# Design review: a minibinder against a HicB family antitoxin

The starting design is a 90-residue minibinder directed at a type II toxin-antitoxin system HicB family antitoxin from the Terrabacteria group. All structures and binding outcomes here are computer predictions, and none has been measured.

Target sequence: MKTKTREAKTLKDYLKFQYPITLYPEIEGGYTVEIKELPGCITQGETLEEALEMIEDAKTAWITVNLELGNPIPLPSTERKYSGRFVVRLPSTLHQQLAEEAERNGVSLNQMVSTLLAERHGKNSRL

Starting binder sequence: GYPPFMEEADELIEIEESPSVRVYIARRGRRLLLLIKNRDPDDPEAYERAAEVLRAHLRENYPDNPAAARALELGLRRAPNGVIAVMLRV

The predicted pose of the binder on its target:
Amino acid sequence: MKTKTREAKTLKDYLKFQYPITLYPEIEGGYTVEIKELPGCITQGETLEEALEMIEDAKTAWITVNLELGNPIPLPSTERKYSGRFVVRLPSTLHQQLAEEAERNGVSLNQMVSTLLAERHGKNSRL
Amino acid sequence: GYPPFMEEADELIEIEESPSVRVYIARRGRRLLLLIKNRDPDDPEAYERAAEVLRAHLRENYPDNPAAARALELGLRRAPNGVIAVMLRV
Repeated sequence: MKTKTREAKTLKDYLKFQYPITLYPEIEGGYTVEIKELPGCITQGETLEEALEMIEDAKTAWITVNLELGNPIPLPSTERKYSGRFVVRLPSTLHQQLAEEAERNGVSLNQMVSTLLAERHGKNSRL
Repeated sequence: GYPPFMEEADELIEIEESPSVRVYIARRGRRLLLLIKNRDPDDPEAYERAAEVLRAHLRENYPDNPAAARALELGLRRAPNGVIAVMLRV
């Protein structure tokens, strides 16, 4: 049996990885999303759903080109260990509202945001 | 081959800025992909010329678009490997 020390990863292999994203809600509306571990991979959409969909196309294009060029593509931090940390930029008024709601419910802001994200992720449709 | 978004694009502009730098502008509906492919990342002038092609395109074709305005303000950040993939809602 031939020993394979390391096989070249394909686009399909990289698309299975979960790269952390950084999401920036803009005060005037819209969202900027980037993958910091893939420098230069960025989107700017009008809604959160749209921006998240667009970042997948940007990621695909970024990886395709870097594979073609033979550039090293970093593995995501998720391949070693999830830190549980990411950055969201919010309008200051929304930040205040969430912080006040967390206080009223006796939980940390991080706990409230985590719960809201988990609920939305688990519920894909209102109907 | 091309990334899938470019294969399905309504419009595709491909510019060879130099032997080592290609610029792609692909639009499908209201989604615009701006892509720089750079074989020689140690040439920042070639990258800047490619980025200016993208900026000129945004200024000429999307002068009132908020996503384009943000891209112009941020300067289409130079990546260490000379590749960017920026997707805008236009």

The binder lays its fourth strand along a target strand, with A85, M87 and R89 forming backbone hydrogen bonds to target G40, I42 and Q44. Beside this pairing, binder L33, L35 and K37 of the third strand cover a target helix at A61, V65 and L69, while P3, P4 and F5 meet the same helix around D57, T60 and T64. The site is rich in acidic residues, and binder R31, K37 and R89 form salt bridges to target E53, E68 and the E46/E50 pair, respectively.

Each design below adds one binder mutation to the parent, meaning the best design so far.

## 1. A85V

The A85V variant seems, in the model, to bind about as strongly as the parent. In the fourth strand, A85 hydrogen-bonds to the backbone of target G40 and I42 and rests against W62. Valine keeps all this and also reaches target A58 and A61, but binder L33 loses A61 and binder I84 loses G40. The gains and losses may cancel, and alanine stays.

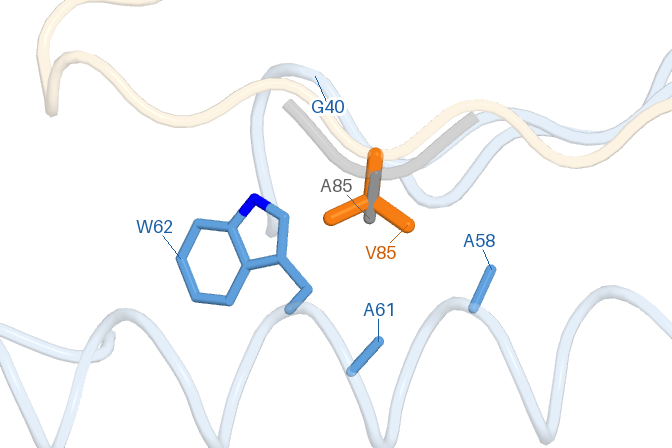
A85V beside target G40, A58, A61 and W62, with the old side chain in gray, the new one in orange and target residues in blue. Each close-up shows one of several predicted models, with close polar atoms joined by dashes; the text follows the consensus of the predictions, so the two can differ.

## 2. L88V

Modeling suggests that the binder gains affinity with L88V. Leucine in the fourth strand leans on target Q44, whereas valine only grazes Q44 and M54, and the neighboring binder M87 picks up target A58. Beta-branched residues favor strand geometry, so valine may help by settling the paired strand. L88V becomes the parent.

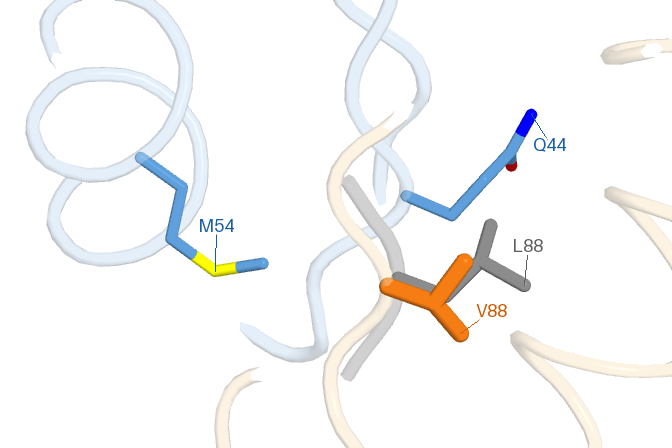
L88V with target Q44 and M54.

## 3. A56R

Taken on its own, A56R is predicted to be binding-neutral. Neither side chain makes a lasting target contact from this position in the second helix. The added positive charge is probably too far from the acidic site to help, and it is not kept.

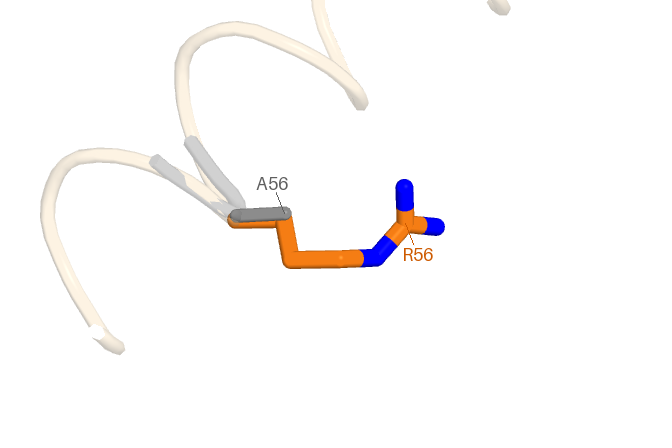
A56R, with no target residue near enough to be drawn.

## 4. A71Q

The bottom line on A71Q is unchanged predicted binding. Alanine in the third helix only brushes target Q44, while glutamine lies against Q44 and T32 and hydrogen-bonds to T32. Elsewhere, binder L35, L74 and R78 gain contact with target A61, I42 and E34, as binder L33, A67 and R70 lose contact with A61, Q44 and E26. This looks like a redistribution of contacts with no net benefit, and the parent stands.

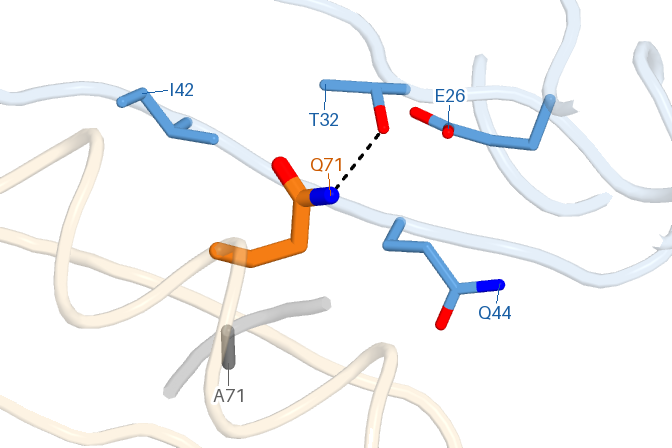
A71Q among target E26, T32, I42 and Q44.

## 5. G1M

G1M is expected to bind about as tightly as the parent. Both glycine and methionine merely skim target T64 and E68. A chain terminus is often mobile, which may be why the larger hydrophobic side chain finds no firm seat. Glycine is retained.

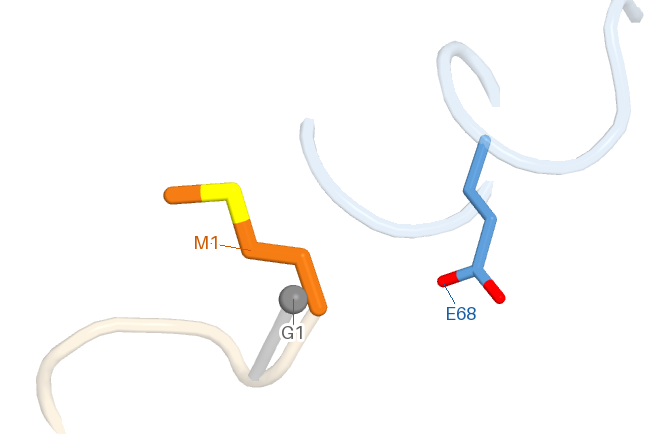
G1M near target E68.

## 6. P3G

With P3G, the modeled binder retains its affinity. Proline in the N-terminal loop sits against target A61 and T64, whereas glycine has only a glancing contact with T60, and binder P4 loses its own contact there. Binder Y2, however, now covers target A61, T64 and V65. The tyrosine plausibly stands in for the lost proline ring. The mutation is not carried forward.

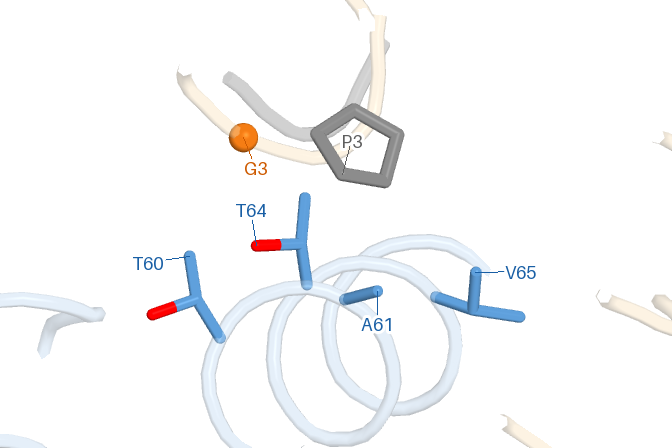
P3G alongside target T60, A61, T64 and V65.

## 7. I84V

By itself, I84V appears to favor binding in the prediction. Shortening this fourth-strand residue reduces its contact with target G40 to a light touch. In the third helix, binder L74 now meets target I42, and R78 lies against E34 and forms a salt bridge with it. Binder R70 loses its packing with target E26, and M87 loses T43 and A58.

The smaller side chain may let that helix settle against the target's sheet. This is uncertain, since A71Q brings similar L74 and R78 packing without a predicted gain. The parent now carries both L88V and I84V.

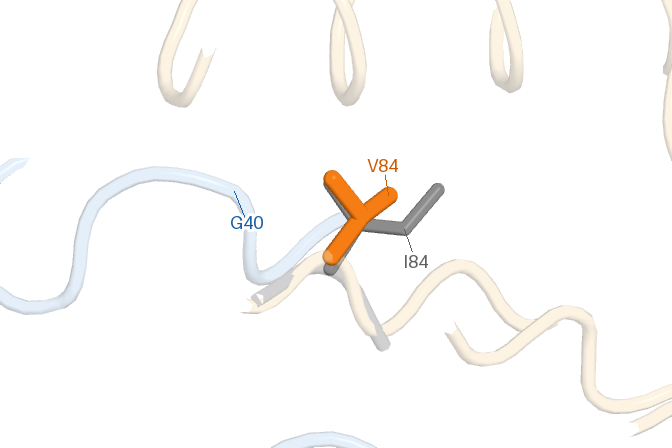
I84V next to target G40.

## 8. V86A

For V86A, the verdict is that computed binding is unaffected. Valine in the fourth strand contacts target I42, while alanine scarcely reaches I42 or G40. Binder R89 gains a backbone hydrogen bond to target Q44, and R78 loses its packing against E34. Trimming this strand position evidently costs little but offers no advantage, so valine remains.

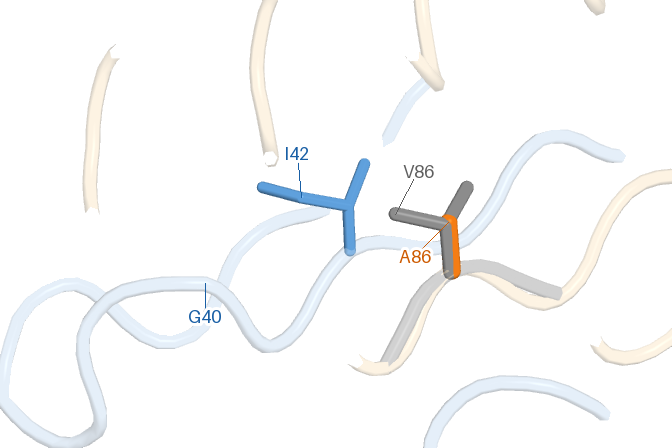
V86A with target G40 and I42.

## 9. L35I

The L35I variant seems to match the parent in predicted binding strength. Leucine in the third strand rests on target V65. Isoleucine, which branches closer to the backbone, makes only faint contact with V65 and A61, and binder F5 loses target D57. The patch appears to tolerate a looser hydrophobic fit, and leucine is kept.

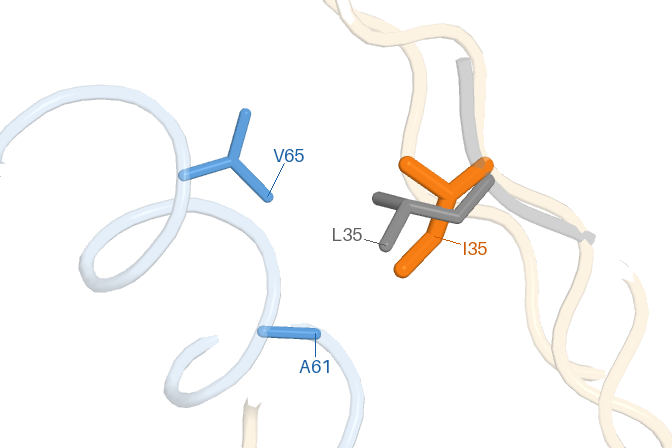
L35I facing target A61 and V65.

## 10. A85L

Modeling indicates that affinity holds steady with A85L. Like valine, leucine preserves the backbone bonds to target G40 and I42 and extends alanine's W62 contact to A58 and A61. Binder L33 again loses A61, and F5 loses D57, while R31 gains a salt bridge to target D57 and V88 meets Q44. Both larger residues seem partly to take over surface that L33 already covers. The parent is unchanged.

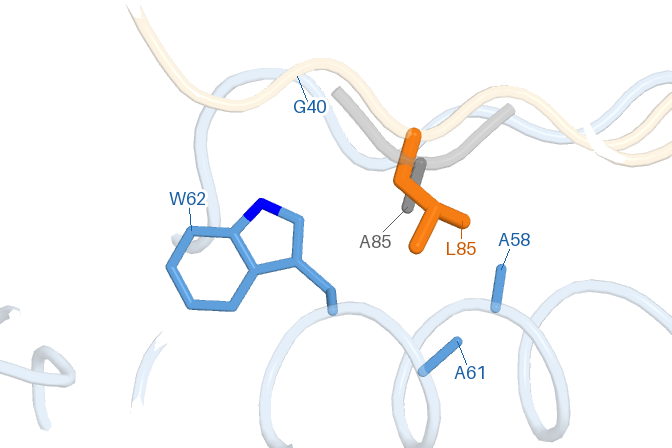
A85L beside target G40, A58, A61 and W62.

## 11. R89E

Considered alone, R89E is computed to be neutral for binding. At the end of the fourth strand, arginine forms salt bridges with target E46 and E50. Glutamate puts a like charge beside both, yet it still lies against them, keeps the backbone bond to Q44 and hydrogen-bonds to the E46 backbone. Binder R31 also picks up a salt bridge to E50, which may soften the expected repulsion. The reversal is not adopted.

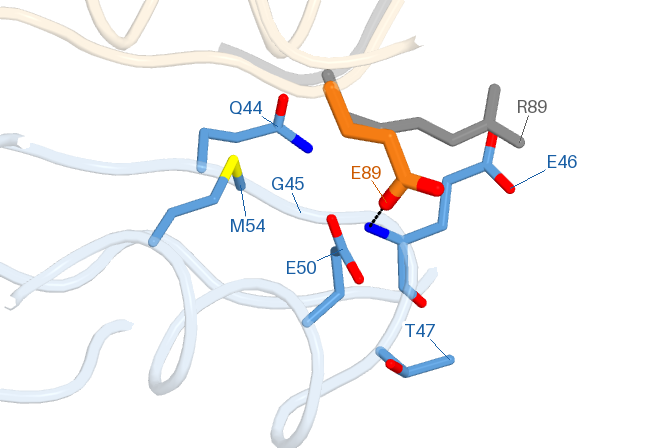
R89E with target Q44, G45, E46, T47, E50 and M54.

## 12. R78E

The upshot of R78E is no change in predicted binding. This third-helix position trades its packing and salt bridge with target E34 for a nearby like charge, while binder V88 gains contact with target Q44. Exposed salt bridges often contribute little because water competes for both partners, which may apply here. It also suggests that this bridge is not the main reason for the predicted gain from I84V. Arginine stays.

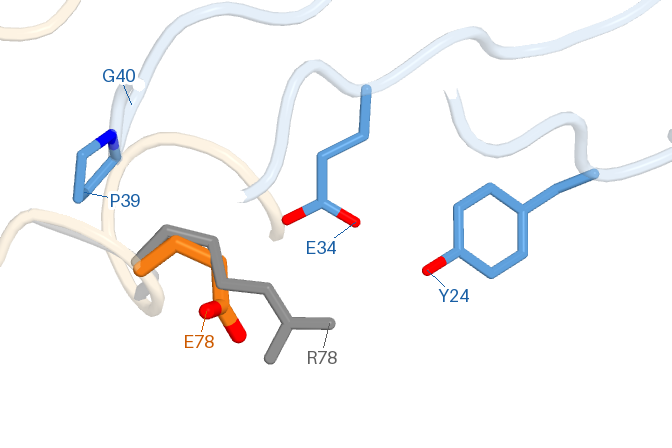
R78E near target Y24, E34, P39 and G40.

## 13. R70N

The R70N variant appears to bind about as well as the parent in the model. From the third helix, arginine forms salt bridges to target E26 and E28, whereas the shorter, neutral asparagine holds no stable target contact. These charge pairs also seem dispensable, at least when the rest of the interface is intact. The parent stands.

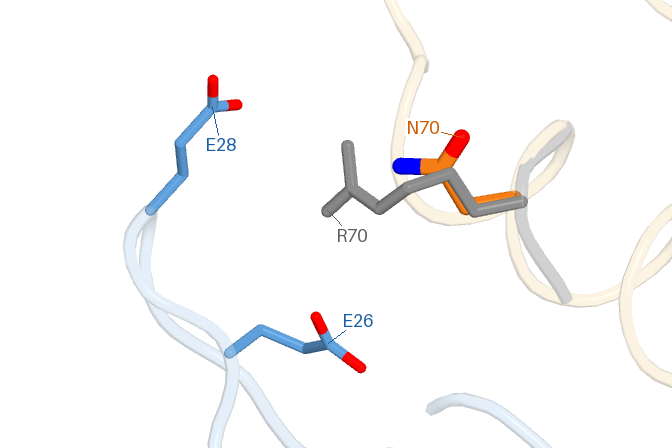
R70N with target E26 and E28.

## 14. K37L

Modeling suggests that K37L preserves the binder's affinity. Lysine in the third strand lies across target V65 and L69 and pairs its charge with E68. Leucine keeps the hydrophobic contacts but gives up the salt bridge, and binder F5 loses target D57. The useful part of lysine may therefore be its hydrocarbon stem, which leucine can mimic. K37L is not carried forward.

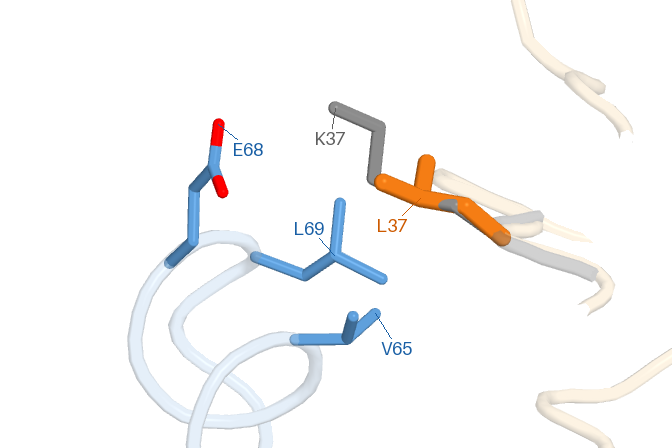
K37L against target V65, E68 and L69.

## 15. R89N

On its own, R89N is predicted neither to help nor to hinder binding. Asparagine gives up the salt bridges to target E46 and E50 but hydrogen-bonds to E50 and the E46 backbone, and also touches G45 and M54. The backbone bond to Q44 persists, and binder R31 again pairs with E50. A neutral polar residue seems to serve as well as a charged one, and the parent keeps arginine.

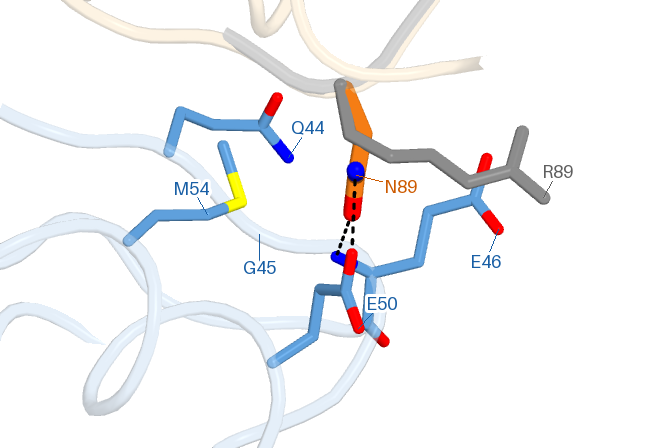
R89N among target Q44, G45, E46, E50 and M54.

## 16. R39H

The bottom line on R39H is poorer predicted binding. Both residues contact target L69 from the loop after the third strand, so the local contacts do not explain the drop. Farther away, binder L74 loses target I42, and R70 exchanges its salt bridges with E26 and E28 for packing against E26 and hydrogen bonds to Q44 and the G29 backbone.

Histidine is shorter and mostly uncharged, so it may suit this acidic site less well, or it may disturb how the binder sits. The lost R70 bridges are unlikely to be the whole cause, given R70N. The mutation is dropped.

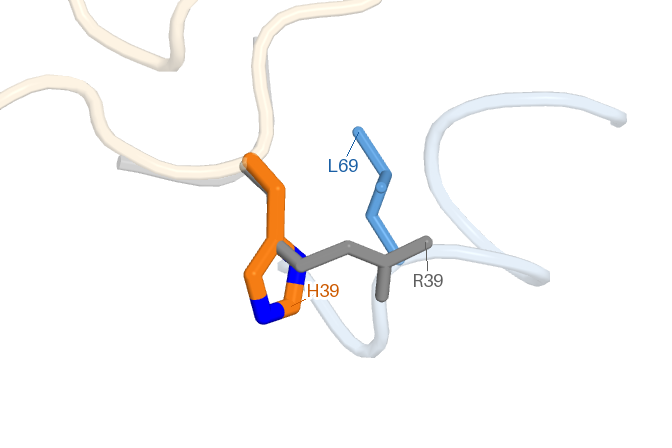
R39H next to target L69.

## 17. R89F

R89F is expected to bind about as strongly as the parent. Phenylalanine cannot form arginine's salt bridges, but it lies against target E46 and E50, reaches M54 and maintains the backbone bond to Q44. Nonpolar contact may make up for the charge, or the side chain may simply matter little. The parent is unchanged.

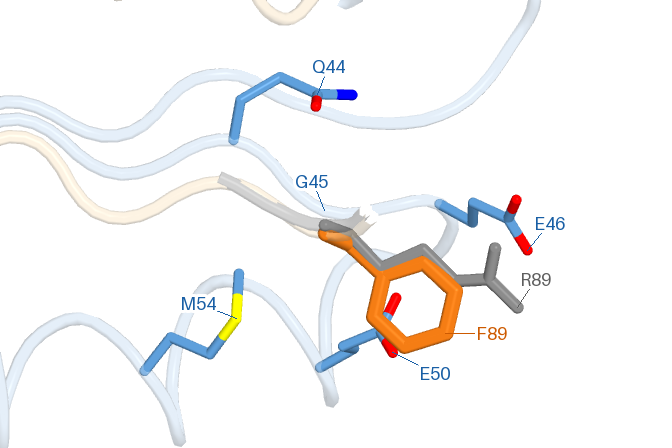
R89F with target Q44, G45, E46, E50 and M54.

## 18. R89M

With R89M, modeled affinity is maintained. Methionine contacts target E50 and M54, giving up E46 and the salt bridges, while binder R31 gains a bridge to target D57. The backbone bond to Q44 survives here as in every variant at this position, which suggests that strand pairing matters more than the side chain. Arginine is retained.

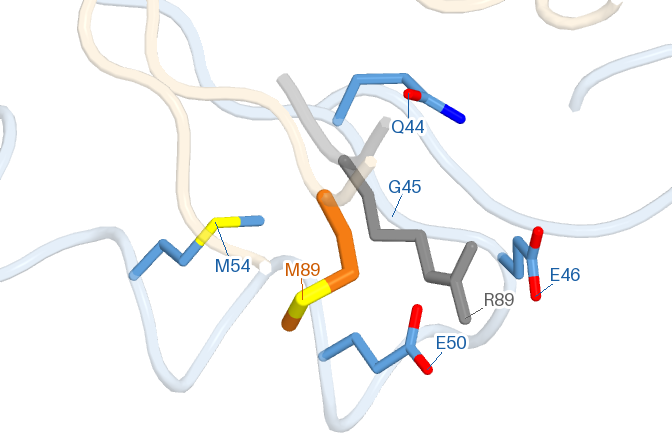
R89M beside target Q44, G45, E46, E50 and M54.

## The best design

The best design carries L88V and I84V. It is predicted to bind far better than the starting design, and its interface is modeled with confidence.

Final binder sequence: GYPPFMEEADELIEIEESPSVRVYIARRGRRLLLLIKNRDPDDPEAYERAAEVLRAHLRENYPDNPAAARALELGLRRAPNGVVAVMVRV

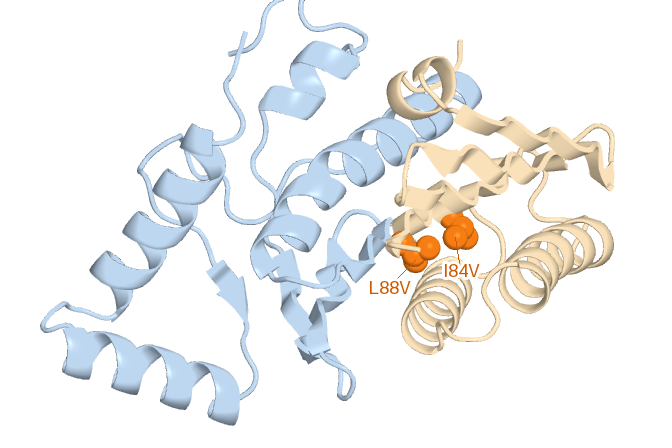
The whole final complex, with the target in pale blue, the binder in pale orange and the side chains that differ from the start as orange spheres.

## What this target wants from a binder

The predictions favor a binder that pairs a strand with target G40, I42 and Q44, here through the backbone of positions 85, 87 and 89. Within that strand they prefer compact, beta-branched valine at 84 and 88, even though it touches the target less than the larger residues it replaces. Alanine is enough at 85 against target W62, valine or alanine serves at 86, and 89 accepts charged, polar or hydrophobic side chains.

Next to the strand, the models place hydrophobic groups over target M54, A61, V65 and L69. These come from binder M87, L33, L35 and the stem of K37, while L74 covers target I42. Positions 35 and 37 each tolerate an aliphatic substitute, whereas M87, L33 and L74 remain untested.

The salt bridges from binder positions 37, 70, 78 and 89 each appear expendable, though only one is mutated at a time. Larger side chains at 1, 56, 71 and 85 bring no predicted benefit. The predictions argue against returning to isoleucine at 84 or leucine at 88, and against histidine at 39, where arginine beside target L69 remains the favored choice.